The target is the small ribosomal subunit protein bS6 from an unclassified Hydrogenobaculum.

Target sequence: MSSKHYRAQRMYESVVVFKPTLTEDEYNTKLNEVKDFIAKKGGNIVHEEDWGTKNLAYKISGFGHGRYHFFKIFSTNPQLPNDLDFYYKINEDVIRWLNILSKETNEEKVSQ

Starting nanobody, numbered sequentially along the chain: EVQLVESGGGLVQAGGSLRLSCVASGITIKNRNMAWYRQPPGNERDWVATIYGSTPYYADSVKGRFTVSRDNAKNTLYLQMNSLEPEDTATYYCWDARNLIWGQGTLVTVSS

Here is the predicted structure of the unmutated complex.
């Protein structure tokens, strides 16, 4: 019984890097598609940041820079990071990504 | 002070229906990312449904049977539960993504 509850309430951090050649409208469309996927898989985005365009330490797919976006995601789906890794891997507009378990926890806060 | 108060739980026979309510105060629920979770007896809290703006998402186990919605005028989130099964027995919690706050829960018991 005890080991299963460690995975029930997890906070994940996801950084995704898009091709810099997307227009603002294309970028927003693709970003919304990522958010839709996260929600379909039981992830709930609690915070996000647009980190803008940043230089890469080396070229990826011929690009020297990319457009970074950060998500903090609350979920009880232990497969979420694997599902999101696969989604990013097959997405032609994503050139780099990282999904990790956050040290931050969502301790139970019950409203009064 | 943010408060989420669930109600509408009770004893129902398999095949029956219940509608759960979550009345919010201290926040305005319009366009917020909110969710329902459930905790079966002796088990971990698990995701049921999320509403992003007007778009709902559901766990596979409840798709087609449960509907999440909100009434902005009453500042209330709903979970309509149809075709209930004994496996749906749980304490159901409302959750607000922005403040990371849970309601106190409402017990649903589905008898065979």
């Amino acid at each position: 019984m005890s080991s299963k509850h460690y995975r029930a309430q997890r906070m994940y951090e996801s950084v995704v890097v898009f091709k810099p050649t997307l227009t603002e409208d294309e970028y927003n469309t693709k970003l919304n598609e990522v958010k839709d996927f996260i929600a379909k898989k039981g992830g709930n985005i609690v915070h996000e940041e647009d980190w803008g365009t940043k230089n890469l330490a080396y070229k990826i797919s011929g690009f020297g820079h990319g457009r970074y976006h950060f998500f903090k995601i609350f979920s009880t789906n232990p497969q979420l990071p694997n599902d999101l890794d696969f989604y990013y891997k097959i997405n032609e507009d994503v050139i780099r990504w990282l999904n990790i378990l956050s040290k931050e926890t969502n301790e139970e806060k019950v409203s009064q | 002070e943010v408060q989420l108060v669930e109600s509408g739980g009770g004893l129902v026979q398999a095949g029956g229906s219940l509608r759960l309510s979550c009345v919010a105060s201290g926040i305005t629920i319009k366009n917020r990312n909110m969710a329902w979770y459930r905790q079966p007896p002796g088990n971990e809290r698990d995701w049921v449904a999320t509403i992003y703006g007007s778009t709902p998402y559901y766990a596979d186990s409840v798709k087609g049977r449960f509907t999440v919605s909100r009434d902005n005028a009453k500042n209330t989130l709903y979970l309509q539960m149809n075709s209930l099964e004994p496996e749906d027995t749980a304490t159901y919690y409302c959750w607000d993504a922005r403040n990371l706050i849970w309601g106190q829960g409402t017990l649903v018991t589905v008898s065979s």

All structures and effects described here are computed predictions, and none has been confirmed by experiment.

## Trial 1: Y52F and I101T

The binder's Tyr52, in CDR2, packs against target Ala39 and hydrogen-bonds to the backbone of target Gly43 and Ile45. Its Ile101, in CDR3, rests on target Ser111. With Y52F and I101T, predicted affinity is essentially unchanged, and the starting design stays. Phe52 gives up the hydrogen bonds and leans on target Lys35, while Thr101 only grazes Ser111. Neither the tyrosine hydroxyl nor the isoleucine seems essential, although opposing effects could cancel.

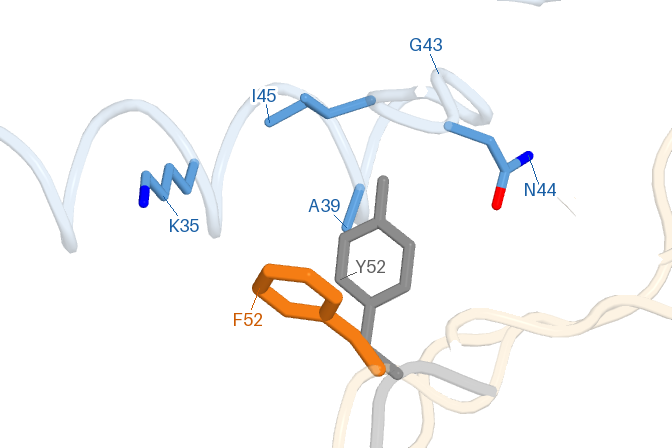
Y52F near target Lys35, Ala39, Gly43 and Ile45, with the old side chain gray, the new one orange and target residues blue. These views use one predicted model apiece and draw its polar contacts as dashes; only those that persist from model to model count as bonds in the text.

## Trial 2: N33V and W95Y

N33V replaces a CDR1 asparagine that brushes target Ile45. W95Y replaces a CDR3 tryptophan that covers target Asn44, Val46 and Phe74 and hydrogen-bonds to Asn106. The variant is expected to be a much weaker binder and is dropped. It has no reliable modelled pose. Tyrosine may cover this largely hydrophobic patch less well, but either substitution could be responsible.

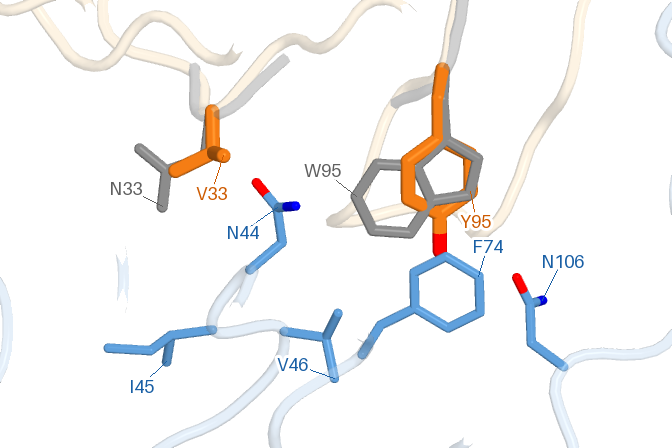
W95Y and N33V overlaid on the earlier pose, with target Asn44, Ile45, Val46, Phe74 and Asn106.

## Trial 3: T50V and L100K

T50V alters a CDR2 threonine that packs against and hydrogen-bonds to target Asn44. L100K alters a CDR3 leucine lying against target Met11, Val46 and Asn106. Predicted affinity decreases sharply, so the starting design is retained. The binder cannot be placed with confidence. Valine lacks threonine's hydroxyl, and lysine brings a charge to a mostly nonpolar spot, both plausible costs.

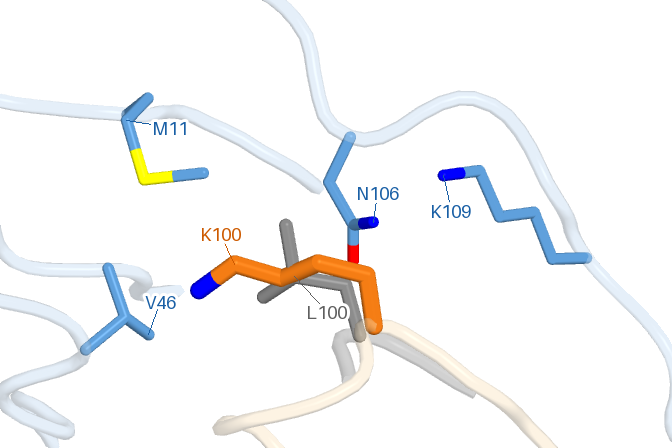
L100K overlaid on the earlier pose, with target Met11, Val46, Asn106 and Lys109.

## Trial 4: Y57L and I101F

The binder's Tyr57, in CDR2, lies along the target helix at Asp36, Ala39 and Lys40, hydrogen-bonding to Asp36, and its Ile101 touches target Ser111. Together, Y57L and I101F are expected to reduce affinity greatly and are discarded. No dependable pose emerges. Leucine offers the helix neither a flat ring nor a hydroxyl, though phenylalanine may also fit poorly at 101.

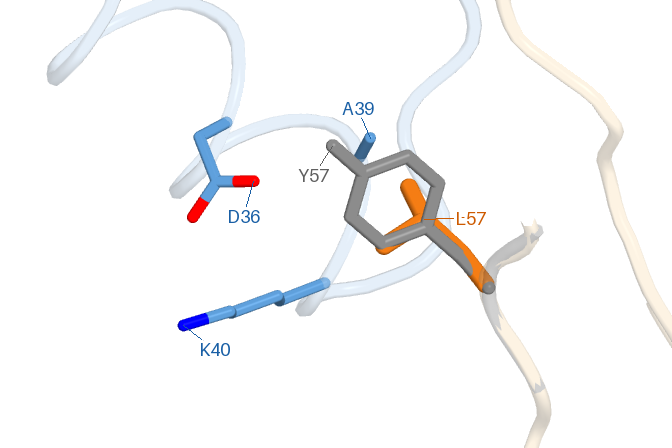
Y57L overlaid on the earlier pose, with target Asp36, Ala39 and Lys40.

## Trial 5: A97P

A97P changes a CDR3 alanine that makes only glancing contact with target Ile45 and Val46. Predicted affinity increases greatly, and this becomes the best design so far.

Pro97 packs against target Asn44, and other contacts rearrange. Binder Tyr52 reaches target Lys35, binder Leu100 forms a backbone hydrogen bond with target Lys109, and binder Trp102 hydrogen-bonds to target Glu108. Meanwhile, binder Gln3 lets go of target Gln112, and binder Arg45 loses its salt bridge to Glu108. Proline restricts the backbone, so it probably holds CDR3 in a shape that suits the target.

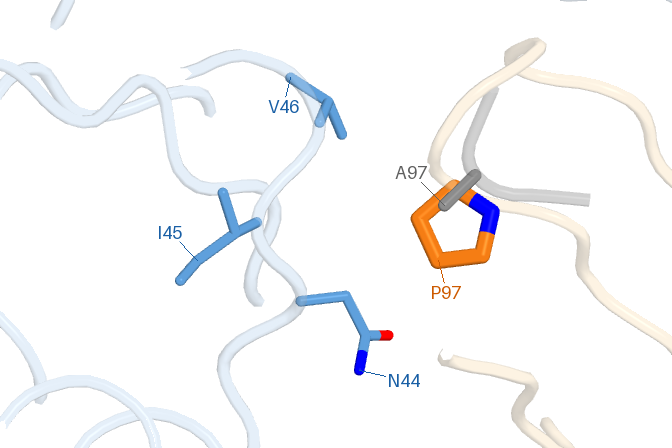
A97P beside target Asn44, Ile45 and Val46.

## Trial 6: N33R and L100E

The binder's Asn33 now skims target Asn44 and Ile45, while its Leu100 packs against target Val46 and pairs with the backbone of Lys109. N33R with L100E is expected to give a far weaker binder than the A97P design, which stays. The pose is uncertain. Both substitutions put a charge near hydrophobic target side chains, which may be unfavorable, but their effects cannot be separated.

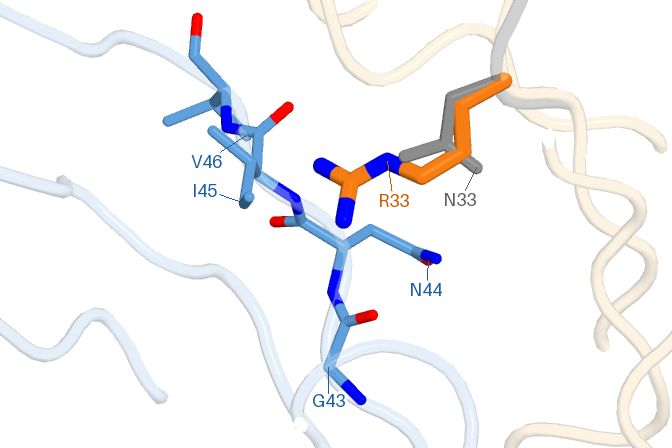
N33R overlaid on the earlier pose, with target Gly43, Asn44, Ile45 and Val46.

## Trial 7: N33E

N33E alone replaces the same binder asparagine at the edge of target Asn44 and Ile45. Predicted affinity decreases steeply, and the substitution is rejected. There is no trustworthy pose, and such light contacts do not explain the loss. Since the valine and arginine variants also fare badly, albeit with partners, asparagine may be needed for local shape rather than for any charge effect.

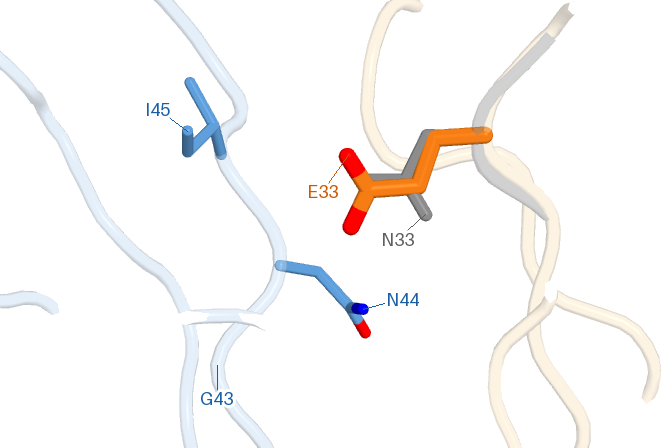
N33E overlaid on the earlier pose, with target Gly43, Asn44 and Ile45.

## Trial 8: W95V and R98F

In the best design so far, Trp95 packs against target Phe74, and Arg98, also in CDR3, just reaches target Val46. The combination of W95V and R98F is expected to reduce affinity severely and is set aside. Its placement is unresolved. Valine likely cannot replace the broad ring against Phe74, though the change at 98 may contribute.

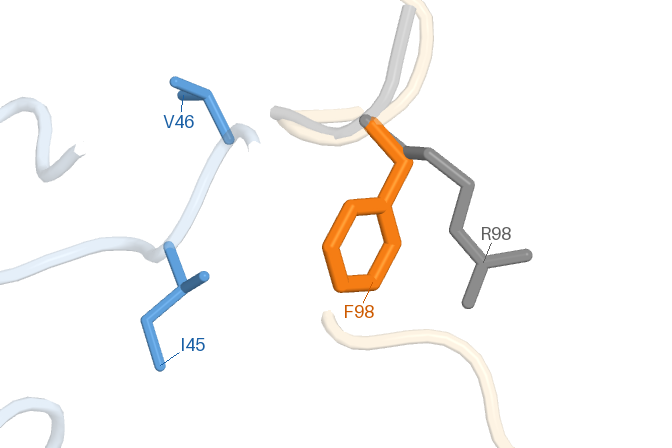
R98F overlaid on the earlier pose, with target Ile45 and Val46.

## Trial 9: R98Y

R98Y changes only the binder arginine that grazes target Val46. This variant is expected to be a much weaker binder, so Arg98 stays. Again no convincing pose forms. The slight original contact offers little explanation, but both aromatic replacements may disturb the loop next to Pro97.

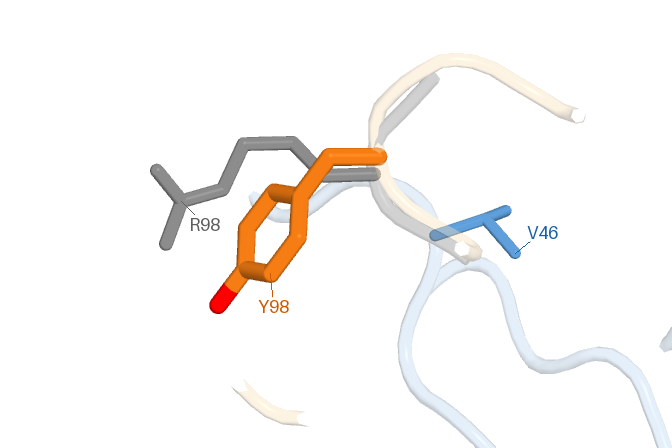
R98Y overlaid on the earlier pose, with target Val46.

## Trial 10: A35L and Y57N

The binder's Ala35, in CDR1, lightly touches target Asn44, and its Tyr57 rests on target Asp36, Ala39 and Lys40. With A35L and Y57N, predicted affinity decreases markedly, and neither is kept. The binding geometry is undetermined. Leucine could crowd Asn44, while asparagine is probably too small to cover the helix as tyrosine does.

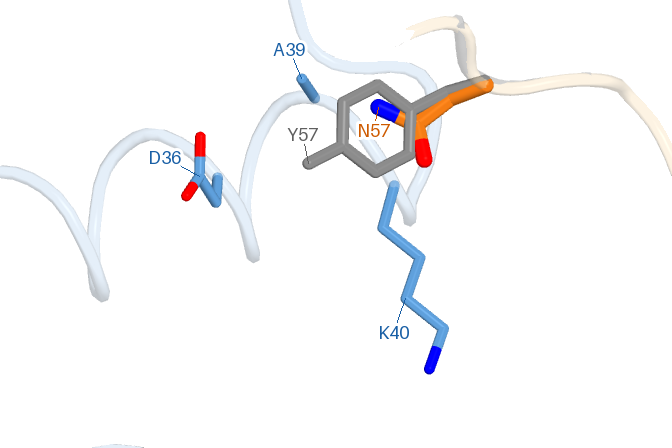
Y57N overlaid on the earlier pose, with target Asp36, Ala39 and Lys40.

## Trial 11: K30R and N99S

K30R in CDR1 and N99S in CDR3 replace residues with no consistent target contact. The pair is expected to enhance affinity and joins A97P in the best design so far.

Neither new residue holds a contact either. Binder Trp95 regains its packing on target Asn44 and Val46, while the hydrogen bonds from binder Leu100 to target Lys109 and from binder Trp102 to target Glu108 disappear. An indirect adjustment of the loops is plausible, but neither substitution can be credited individually.

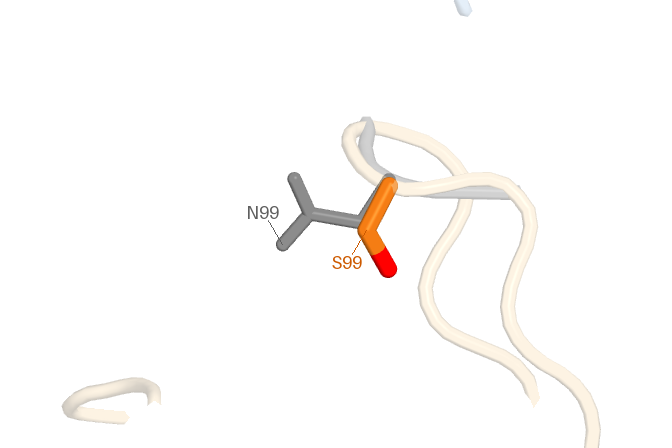
N99S, with no target residue close enough to be drawn.

## Trial 12: Y57F and W95L

Y57F removes the hydroxyl from the binder tyrosine that hydrogen-bonds to target Asp36 and packs along its helix. W95L shrinks the binder residue covering target Asn44, Val46 and Phe74. Predicted affinity decreases greatly, and both are dropped. No pose is well supported. Keeping a ring at 57 and a hydrophobic residue at 95 is not enough, perhaps because the hydroxyl, the tryptophan's breadth or both matter.

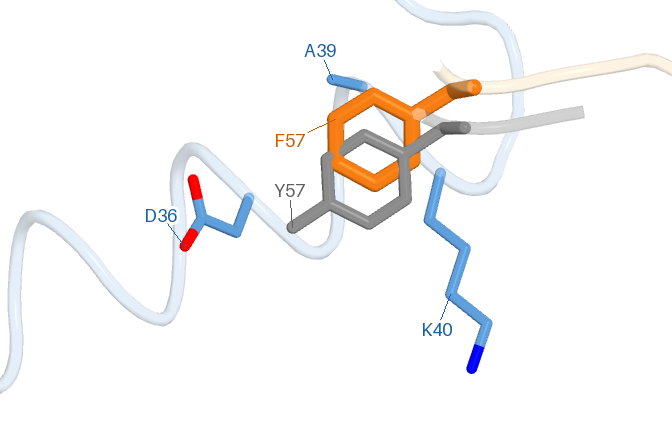
Y57F beside target Asp36, Ala39 and Lys40.

## Trial 13: Y52R and L100Q

The binder's Tyr52 now packs against target Lys35, Asp36 and Ala39, and its Leu100 against target Val46. With Y52R and L100Q, the design is expected to be a stronger binder and becomes the best design so far.

Arg52 forms a salt bridge with target Asp36, hydrogen-bonds to the side chain and backbone of Asn32, and still packs against Lys35. Gln100 keeps the Val46 contact, and binder Glu44 gains a hydrogen bond to the backbone of target Ala8. Arginine's long, positively charged side chain seems well matched to this polar helix face, although its contribution is not isolated from that of Gln100.

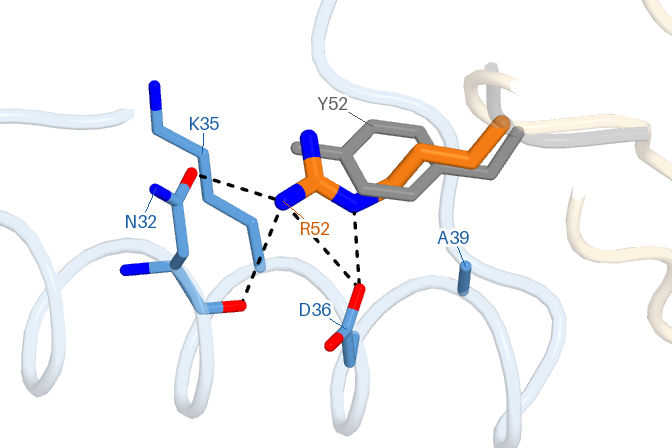
Y52R beside target Asn32, Lys35, Asp36 and Ala39.

## Trial 14: R52D and W95M

R52D reverses the charge of the binder residue engaging target Asn32, Lys35 and Asp36. W95M replaces the binder's ring over target Asn44, Val46 and Phe74. These substitutions are expected to reduce affinity sharply and are not carried forward. The model finds no reliable pose. Aspartate could be repelled by Asp36, and flexible methionine may be a poor substitute for a rigid ring.

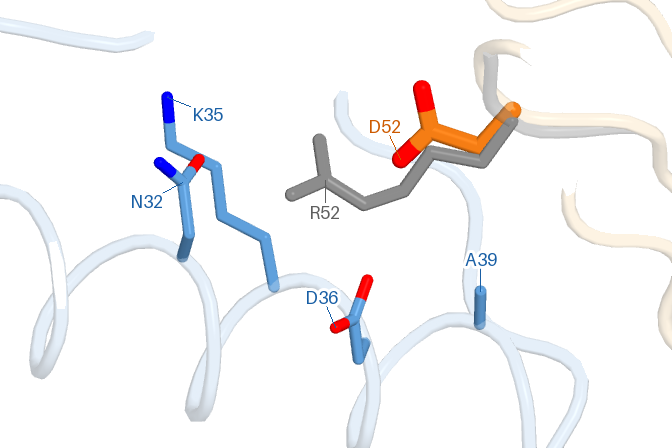
R52D overlaid on the earlier pose, with target Asn32, Lys35, Asp36 and Ala39.

## Trial 15: Y57E and P97D

The binder's Tyr57 still packs along the target helix and hydrogen-bonds to Asp36, and its Pro97 sits against target Asn44. Y57E with P97D is expected to make a far weaker binder, so the trial 13 design stands. Its pose is unsettled. Glutamate would put like charges together at Asp36, and losing proline probably loosens CDR3.

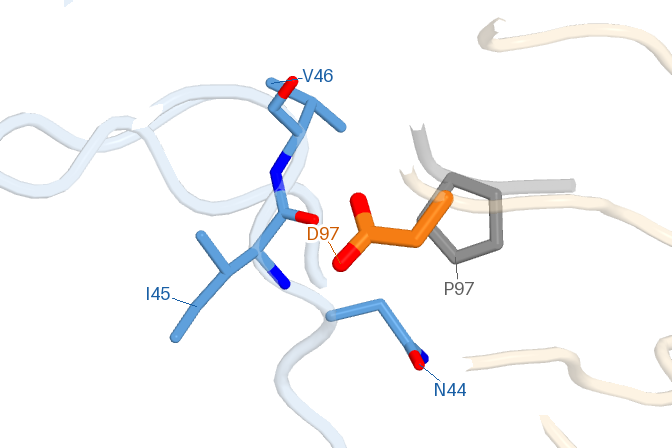
P97D overlaid on the earlier pose, with target Asn44, Ile45 and Val46.

## Trial 16: Q100P and I101W

Q100P and I101W replace adjacent CDR3 residues, the first touching target Val46 and the second target Lys109 and Ser111. Predicted affinity decreases heavily, and the pair is rejected.

The pose shifts, with Pro100 meeting target Tyr6 and Trp101 meeting target Lys4 and Tyr6. Binder Gln3 and Leu4 lose target Ser111, and binder Glu44 loses target Arg7. The added rigidity or bulk seems to disrupt the fit to the target's C-terminal tail, and the new contacts apparently do not compensate.

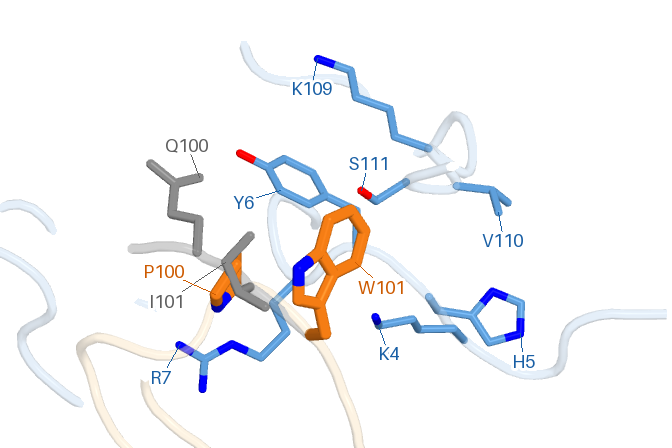
I101W and Q100P, with target Lys4, Tyr6, Lys109 and Ser111 among the residues drawn.

## Trial 17: Y57M and I101V

Y57M replaces the binder tyrosine on target Asp36, Ala39 and Lys40, and I101V shortens the binder isoleucine on target Lys109 and Ser111. The pair is expected to reduce affinity greatly and is discarded. No confident placement results. Because threonine at 101 is tolerated in trial 1, losing tyrosine's ring and hydroxyl is the likelier cause, though that comparison involves a different background.

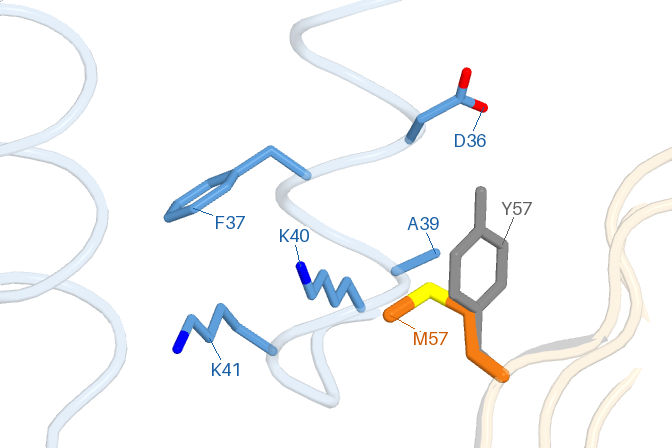
Y57M overlaid on the earlier pose, with target Asp36, Ala39 and Lys40 among the residues drawn.

## The final design

The best design overall comes from trial 13 and carries K30R, Y52R, A97P, N99S and L100Q. Its interface is modelled with confidence, and it is expected to be a much stronger binder than the start.

Final sequence: EVQLVESGGGLVQAGGSLRLSCVASGITIRNRNMAWYRQPPGNERDWVATIRGSTPYYADSVKGRFTVSRDNAKNTLYLQMNSLEPEDTATYYCWDPRSQIWGQGTLVTVSS

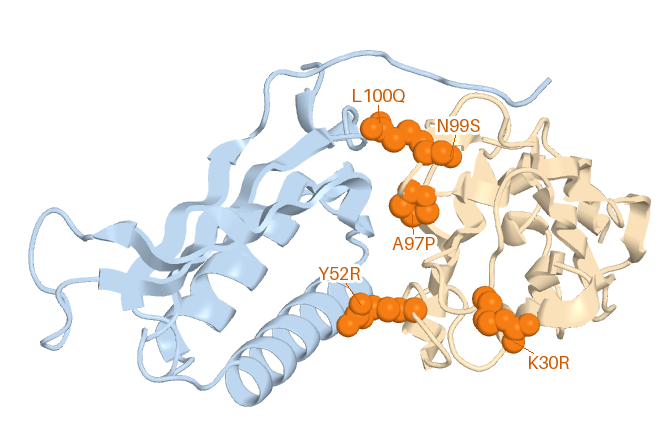
The final complex, with the target pale blue, the binder pale orange and side chains that differ from the start as orange spheres.

## What this target wants

On the target's strand surface at Asn44, Val46 and Phe74, the predictions favor a broad tryptophan at binder position 95 and a rigid proline at 97, with binder Tyr37 and Thr50 hydrogen-bonding to Asn44. On the target helix from Asn32 to Lys40, they favor arginine at binder position 52 and tyrosine at 57, both engaging Asp36. Binder position 100 accommodates uncharged leucine or glutamine against target Val46.

The framework supplies much of the remaining modelled interface. Binder Leu4 and Trp102 make backbone hydrogen bonds to the target's tail, Arg45 pairs with target Glu108, and Asp46 and Trp47 hold target Thr76. These positions are untested and sensible to preserve.

The predictions disfavor replacing binder Trp95 or Tyr57, placing acidic residues near target Asp36, putting a charge or proline at binder position 100, and adding a bulky ring at 101, although all of that evidence comes from paired substitutions. Single substitutions argue directly against glutamate at binder position 33 and tyrosine at 98, so even residues that hardly touch the target deserve caution.